The target is Cas5, a type I-B CRISPR-associated protein from Thermotogales, or possibly one domain of it: MNVVVFRIKGSYANFRKVYTTTSSNTLSFPPRTAILGIIGAILGYDNGGGRAYHLEKLSNLETSVIVEKKLEKIRTPVNYIHTKDGGRTQIILELIKNPSYLVFLQKNDFDDWNRLVQMLENGESVFTPYLGLSEFIAKVEFVGIFEAEKEENLPCPVNSVIPQSRAEIMVEKNVLYLKERATRSMDKERKYIEHETYILRKDAQPITVKSAEVWKVDEWRIIWM

The starting design is a 63-residue minibinder: GKEEKFEEIFESAKKEVEEYEKKGDSEMDPKEQLYLQGIIYFARRMPPKDEDEFEEFLKKKLQ

Structure prediction before any mutation:
């Protein structure tokens, strides 16, 4: 199958965690819904007009992501100015410093697939893509288009984040693993929300997987997230 | 010009960091905080296409 690969990177990121009511903590990677949001911004689907048309149009798009750099998180105050009175509200944000991710897209039949590929190749975007918060501009870098091959030799190292429900990992001593619950899909009205728990290493190194549908894409091994 | 706008953004970020230090609100290194606030203020005021140039400006200011 054909797989499109591009990098997203920047100075900071905040991918807001689900089920946190009082904290601004971040996921370590863009969840699938954030990746679909970036694609929507590139294609010009919805820049915040109240409906998430990108979620419906891209609902069947399979994605995966590799965390390229060792995770470094910081917590910092950030002030926001009230629109009504010019007052300021301080929020403590957890941020990923110098984030860099490889994003994998499985070839799909949605109407704008060819336009998406062309825009990625040309470094074009209708709206500015972000790494979570709109202050954190995403630098988008086209990497390539590859033929994926199913990995037949398990156990094997996997570079991508690991969806816990569809994989069995080999736990290694003295390795710090992270388990992060994230939204995988939702409908455009946000009435129906699907979640998944993802496993990754804090040092961004591959995890050995003994059971999963693993795909070889150029030099990487991924599982669709 | 563009550089004059960059200086204005840097001064805004600098004032923000100074207020955090007065209140004792941040445990973050002041240069790192200033870099972060510079990025935030840039994103609010300037076209995204100029961010690479602004980042280089900011790195020089913080040397």
């Amino acid at each position: 199958m054909n797989v499109v690969v591009f990098r997203i990177k920047g100075s900071y990121a905040n991918f807001r965690k689900v089920y946190t009511t009082t904290s601004s903590n971040t996921l370590s990677f863009p969840p699938r819904t954030a990746i679909l949001g970036i694609i929507g911004a590139i294609l010009g689907y919805d820049n915040g007009g109240g409906r998430a048309y990108h979620l419906e149009k891209l609902s069947n798009l399979e994605t995966s992501v590799i965390v390229e750099k060792k995770l470094e998180k910081i917590r910092t105050p950030v002030n926001y100015i009230h629109t009504k009175d010019g007052g300021r509200t301080q929020i403590i944000l957890e941020l990923i410093k110098n984030p860099s991710y490889l994003v994998f897209l499985q070839k799909n039949d949605f109407d704008d697939w060819n336009r998406l590929v062309q825009m990625l190749e040309n470094g074009e975007s209708v709206f500015t893509p972000y790494l979570g918060l709109s202050e954190f501009i995403a630098k988008v870098e086209f990497v390539g288009i590859f033929e994926a091959e199913k990995e037949e030799n398990l156990p094997c190292p996997v570079n991508s984040v690991i969806p816990q429900s569809r994989a069995e990992i080999m736990v290694e001593k003295n390795v710090l693993y992270l388990k992060e619950r994230a939204t995988r899909s939702m409908d455009k009205e946000r009435k129906y929300i699907e979640h998944e728990t993802y496993i990754l290493r804090k040092d961004a190194q591959p995890i050995t997987v003994k059971s999963a549908e693993v795909w070889k894409v150029d030099e990487w091994r991924i599982i669709w997230m | 010009g563009k550089e004059e706008k960059f200086e204005e953004i840097f001064e805004s970020a600098k004032k923000e960091v100074e207020e955090y230090e007065k209140k004792g609100d941040s445990e973050m290194d002041p240069k790192e905080q200033l870099y972060l606030q510079g990025i935030i203020y840039f994103a609010r005021r300037m076209p995204p296409k100029d961010e690479d140039e602004f980042e280089e400006f900011l790195k020089k200011k913080l040397q």

The site on Cas5 includes a strand running from K73 to Y80, nearby strand residues such as R88, L95, K97 and K139, and loops carrying S11, Y12, T128 and E135 to I137. The binder meets it with three helices and a connecting loop. Every structure here is computed, and every gain, loss or tie is an estimate rather than a measurement.

## Variant 1: E51Y

Problem: What does E51Y, in the binder's third helix, do to the starting design?

Solution: It comes out far ahead in the prediction and becomes the running best. The glutamate packs against target I137, while the tyrosine reaches both I137 and K139. A broad ring plausibly covers these hydrocarbon surfaces better than a charged group. The binder's loop also engages, with S26 meeting target T76 and E27 meeting target I74, though hydrogen bonds to target N79 are lost.

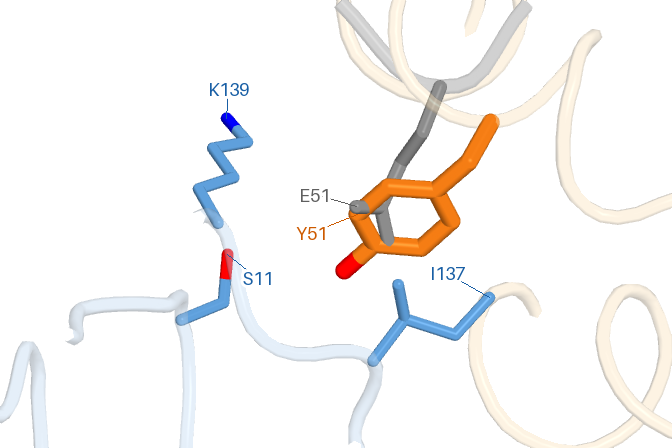
E51Y near target S11, I137 and K139, with the old side chain gray, the new one orange and target residues blue. Each close-up shows one of several predicted models, with close polar atoms joined by dashes; the discussion ignores those that don't recur across predictions.

## Variant 2: Y51T

Problem: How does a small, branched residue fare at the same spot, in Y51T?

Solution: It is a poorer predicted binder, so tyrosine stays. Threonine only grazes target I137 and loses K139, suggesting that it is too short to cover this patch.

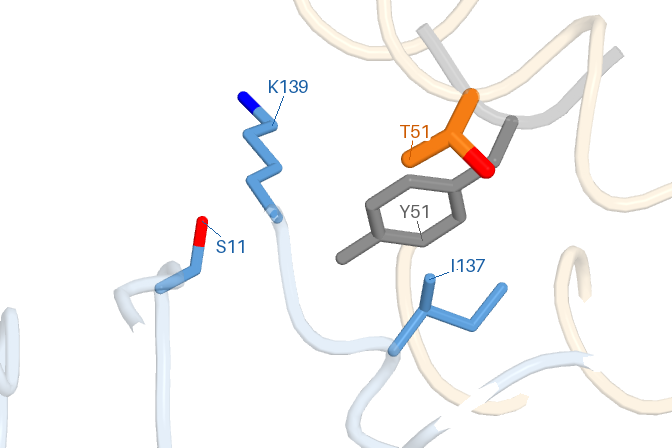
Y51T with target S11, I137 and K139.

## Variant 3: E32L

Problem: What happens when E32L removes a charge from the second helix?

Solution: The change is predicted to be severely damaging and is dropped. Binder E32 lies against target K97 and forms a salt bridge that leucine cannot make. That pairing may help anchor the binder, but the variant has no reliable docked structure in which to check.

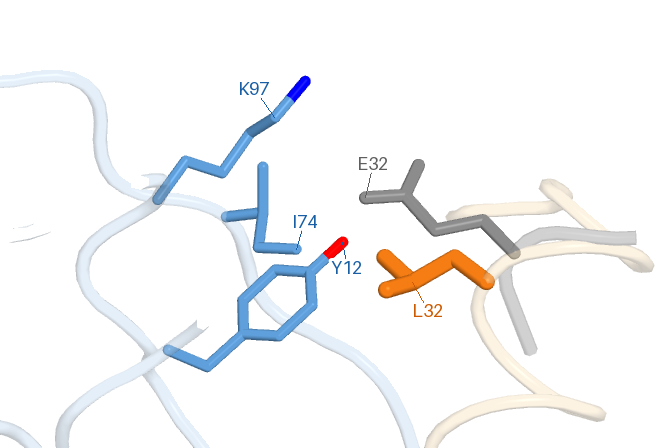
E32L with target Y12, I74 and K97.

## Variant 4: E16Q and P48L

Problem: What comes of pairing E16Q in the first helix with P48L in the third?

Solution: The pair falls far behind in the prediction, and neither is kept. Glutamine still hydrogen-bonds to target N79 but swaps the salt bridge to R88 for a hydrogen bond. Leucine adds target I137 to the proline's contact with T128, while the binder's loop loses contacts with target I74 and T76. The missing charge or the loss of proline's rigidity could be responsible; this variant cannot separate them.

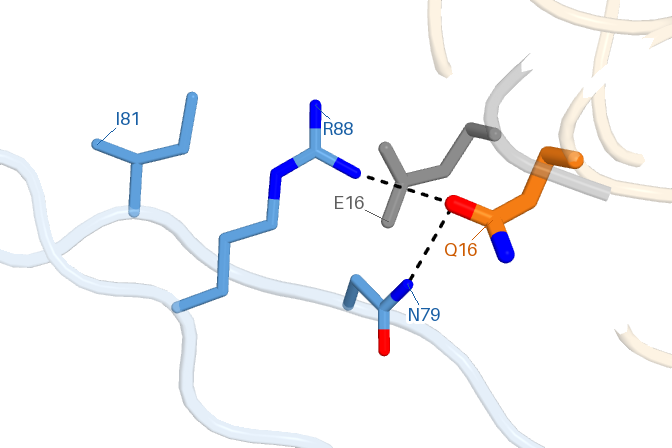
E16Q with target N79, I81 and R88.

## Variant 5: E27D and Y51F

Problem: How does the design respond to E27D in the loop together with Y51F?

Solution: The combination is predicted to be tolerated, with no real gain, so the running best stands. The shorter aspartate gives up the glutamate's packing against target I74 and R75 and its hydrogen bonds to the R75 backbone. Phenylalanine keeps target I137 but not K139. Tyrosine's hydroxyl may be dispensable, although the changes could offset each other.

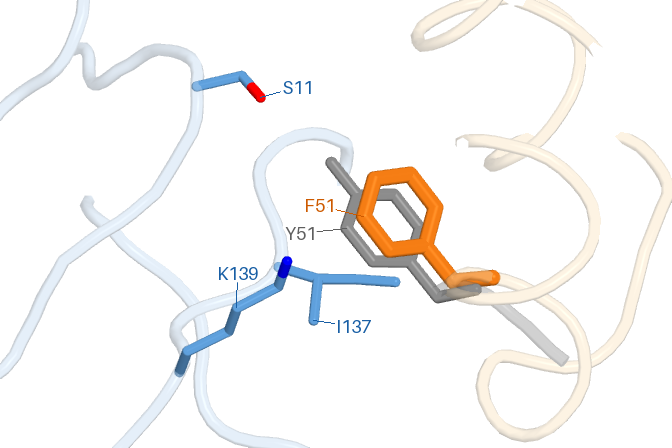
Y51F with target S11, I137 and K139.

## Variant 6: L36F

Problem: What is the effect of L36F, in the middle of the second helix?

Solution: This is a better predicted binder, and it becomes the running best. Leucine sits against target Y12, L95 and F136. Phenylalanine keeps those neighbors and extends to T76 and V78. The larger ring probably fills this mostly hydrophobic patch more completely.

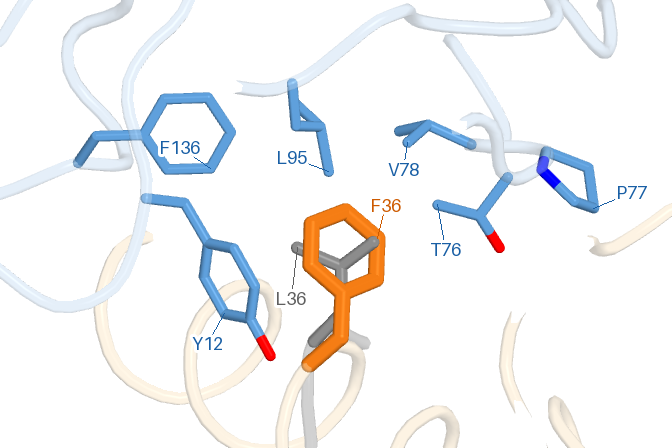
L36F among target Y12, T76, P77, V78, L95 and F136.

## Variant 7: K23L

Problem: Does K23L, late in the first helix, make a difference?

Solution: The prediction is essentially unchanged, and lysine stays. Both side chains merely brush target Q90, so leucine's hydrophobic surface seems to have little to work with.

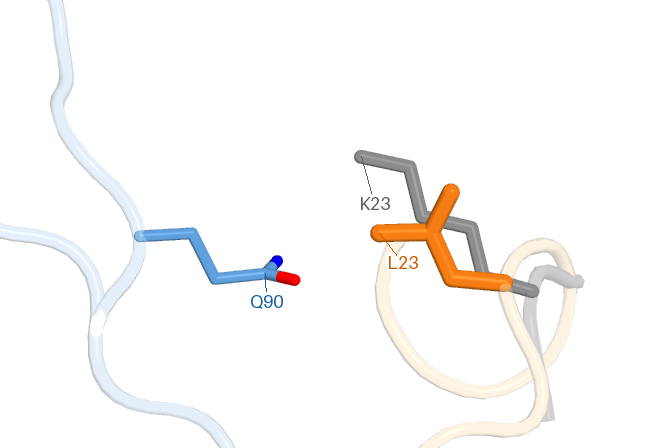
K23L beside target Q90.

## Variant 8: F36T

Problem: How does F36T, putting a small polar residue in the second helix, compare?

Solution: It is a much poorer predicted binder, so phenylalanine remains. Threonine touches target Y12 and T76 and hydrogen-bonds to Y12, but it no longer reaches V78, L95 or F136. The binder's loop also loses contacts with target T76 and P77. A new hydrogen bond appears to be little compensation for leaving a hydrophobic patch uncovered.

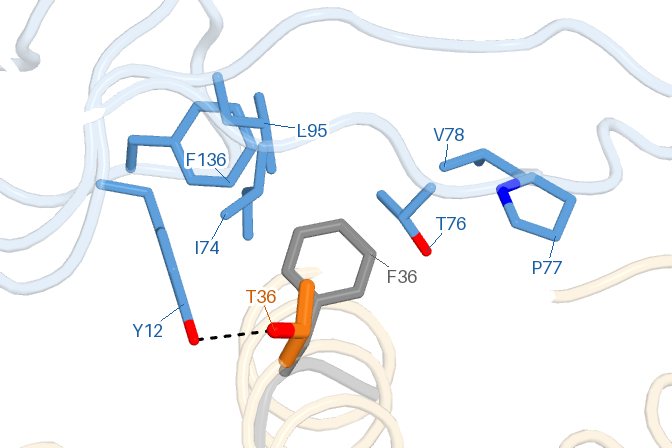
F36T among target Y12, I74, T76, P77, V78, L95 and F136.

## Variant 9: E55L

Problem: What follows from replacing an acid in the third helix, with E55L?

Solution: The change is predicted to be advantageous and joins the running best. Glutamate hydrogen-bonds to target S11 and forms a salt bridge with K139, whereas leucine makes no lasting contact. Its own contacts therefore do not explain the gain. The effect may be indirect, since binder Y35 now rests against target S11 and binder I39 against target Y12.

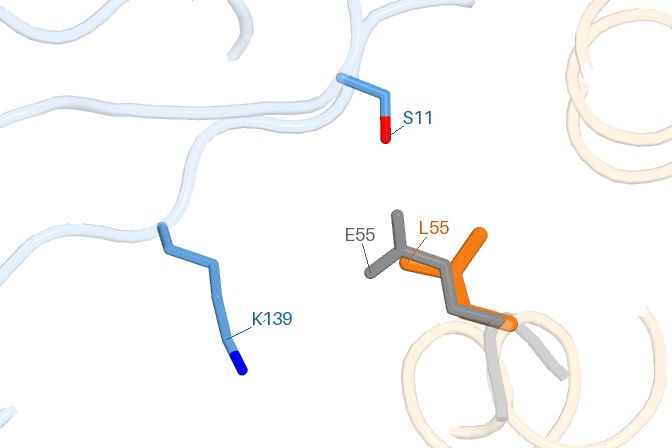
E55L near target S11 and K139.

## Variant 10: M46A

Problem: What does M46A do in the loop between the second and third helices?

Solution: It is predicted to be highly damaging, and methionine stays. M46 has no persistent contact with the target, yet the alanine variant cannot be docked with confidence. The interface contacts offer no explanation. Methionine may support the binder's own fold.

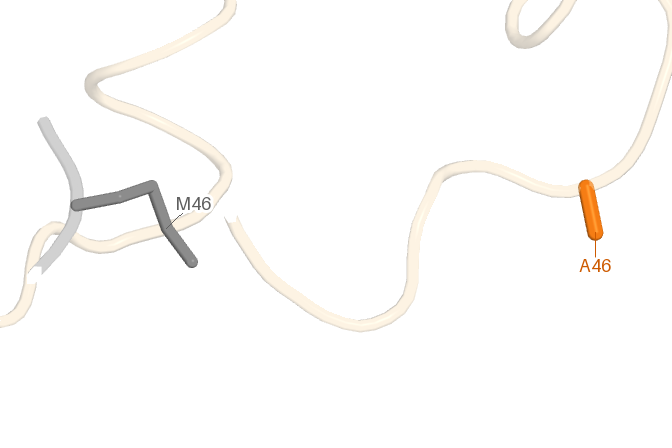
M46A laid onto the earlier design's pose, with no target residue close enough to draw.

## Variant 11: L55F

Problem: How does an aromatic ring fare in the third helix, with L55F?

Solution: It comes out behind in the prediction, so leucine is retained. Where leucine has no regular partner, phenylalanine skims target S11, and binder Y35 loses its hydrogen bond and packing with that serine. The ring may be crowding a useful neighbor.

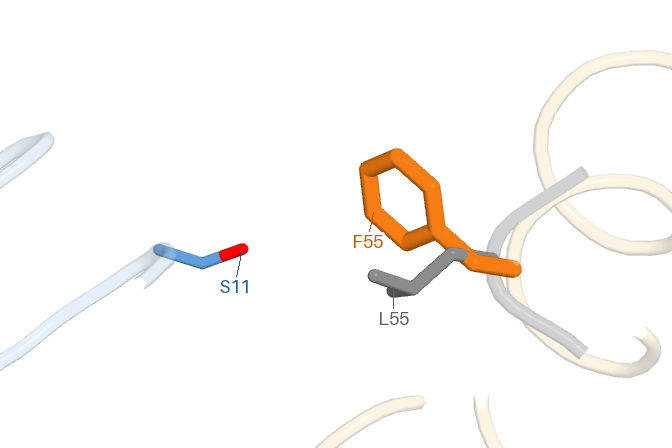
L55F beside target S11.

## Variant 12: E27H

Problem: What happens when E27H puts histidine in the loop after the first helix?

Solution: The change is predicted to be damaging and is set aside. Glutamate lies along target I74 and R75 and bonds to the R75 backbone, while histidine meets P77 instead. Aspartate also lost those contacts in variant 5 without a net penalty, so their loss may not be the whole story. Histidine may disturb the wider loop, where binder D25 loses target P77 and binder S26 loses its hydrogen bond to target T76.

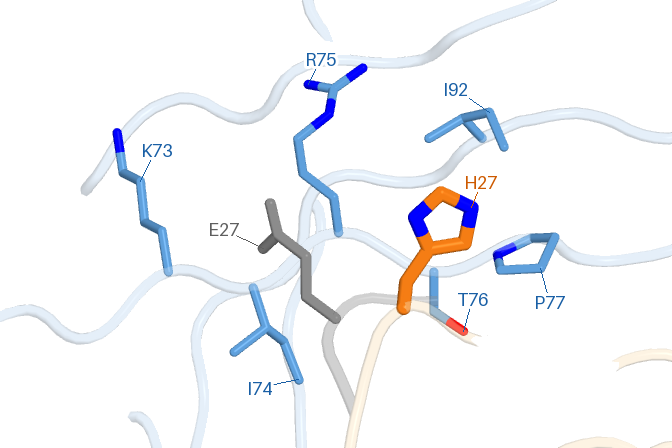
E27H with target K73 to P77 and I92.

## Variant 13: Y20L and E21R

Problem: What do the neighboring first-helix changes Y20L and E21R do together?

Solution: They come out ahead in the prediction, and both enter the running best. Leucine keeps the tyrosine's contact with target P77 but gives up its packing and hydrogen bonds with N79. Position 21 has no stable target contact before or after. The contacts do not account for the gain, and neither change can be credited alone.

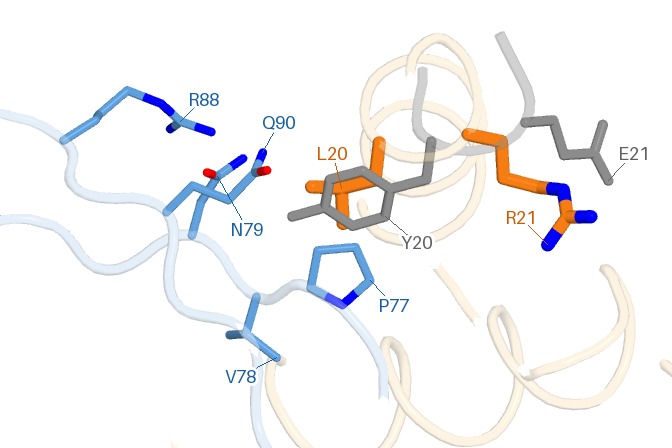
Y20L and E21R with target P77, V78, N79, R88 and Q90.

## Variant 14: Y51K

Problem: How does a long, positively charged side chain compare, in Y51K?

Solution: Lysine makes a poorer predicted binder, and tyrosine is kept. Both pack against target I137, and lysine even adds a hydrogen bond to its backbone. A flexible chain probably covers the surface less well than a ring, and its charge may sit poorly near target K139.

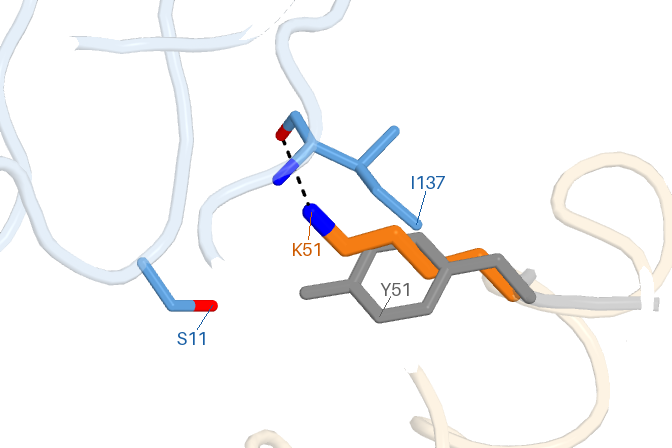
Y51K with target S11 and I137.

## Variant 15: D52S

Problem: What is the result of D52S, one position along the third helix?

Solution: It is predicted to be tolerated but no improvement, so aspartate stays. The salt bridge to target K139 disappears, and serine finds no replacement partner. This charge pair apparently contributes little, perhaps because water competes for it.

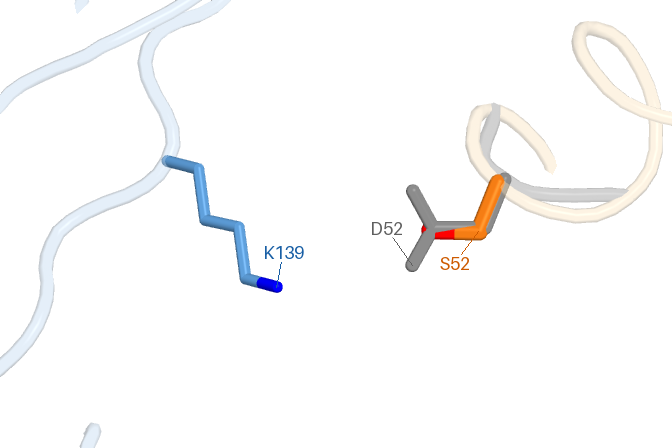
D52S beside target K139.

## Variant 16: A43R and D52N

Problem: How do A43R in the second helix and D52N in the third fare together?

Solution: They finish about level with the running best in the prediction and are not carried forward. Arginine keeps the alanine's contact with target E135 and adds packing and hydrogen bonds with S134. However, binder R44 loses its salt bridge to target E135, and N52 lacks the aspartate's bridge to target K139. Gains and losses may cancel, or all may be minor.

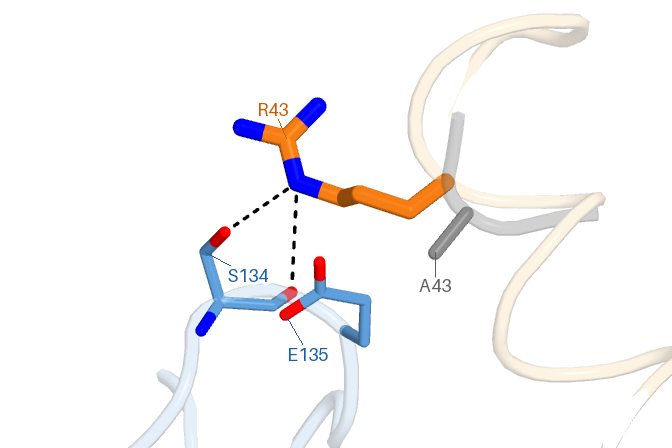
A43R with target S134 and E135.

## Variant 17: S26F

Problem: What does S26F do in the loop after the first helix?

Solution: The variant lands behind in the prediction, so serine remains. Serine hydrogen-bonds to target T76 and sits against T76 and P77, while phenylalanine keeps only P77. Binder D25 also loses target P77, and binder E27 loses its backbone pairing with target R75. A small polar residue seems to let the loop lie closer to the strand.

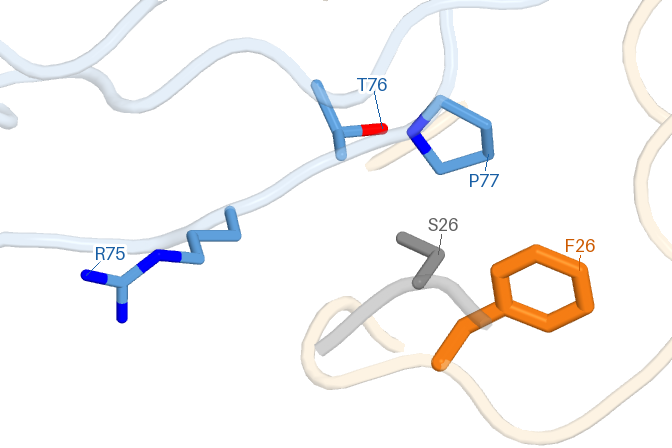
S26F with target R75, T76 and P77.

## Variant 18: Q33Y

Problem: What is the effect of Q33Y in the second helix?

Solution: It is predicted to be damaging and is not adopted. Glutamine only lightly touches target T76 and P77, whereas tyrosine packs against P77 and hydrogen-bonds to its backbone. These added contacts leave the decline unexplained.

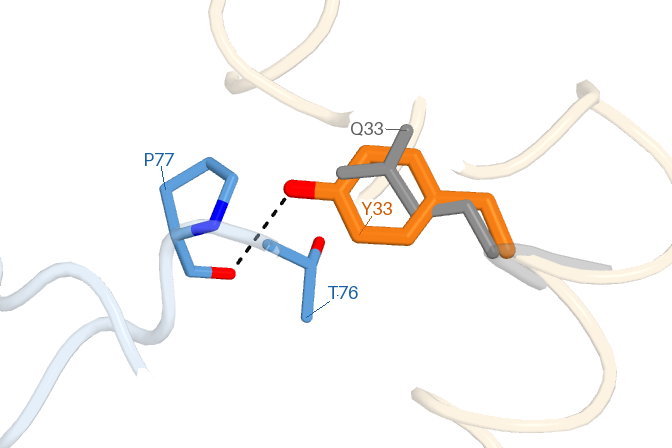
Q33Y with target T76 and P77.

## What this target wants

The overall best is variant 13, which carries Y20L, E21R, L36F, E51Y and E55L. It is a far better predicted binder than the start, with a confidently modelled interface.

Its sequence is: GKEEKFEEIFESAKKEVEELRKKGDSEMDPKEQLYFQGIIYFARRMPPKDYDEFLEFLKKKLQ

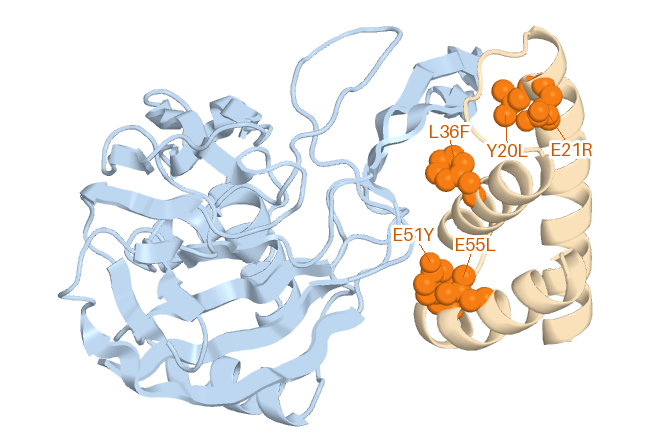
The final complex, with the target pale blue, the binder pale orange and side chains that differ from the start as orange spheres.

The predictions favor aromatic rings at two binder positions: 36, against target Y12, T76, V78, L95 and F136, and 51, against target I137. They also favor glutamate at 32 facing target K97, and a small polar residue at 26 that bonds to target T76. Binder E16, opposite target R88, and binder P48 are worth keeping, though they were changed only together.

Away from direct contacts, the predictions prefer methionine to alanine at binder position 46, and leucine to glutamate or phenylalanine at 55. L20 and R21 are favored as a pair. Positions 23 and 52 look permissive, and salt bridges to target K139 seem optional.

The predictions argue against threonine at binder positions 36 or 51, lysine at 51, leucine at 32, and the rings tried at 26, 27 and 33. Overall, they favor covering the target's hydrophobic patches and leaving the binder's loop room to lie along the strand, more than simply adding hydrogen bonds.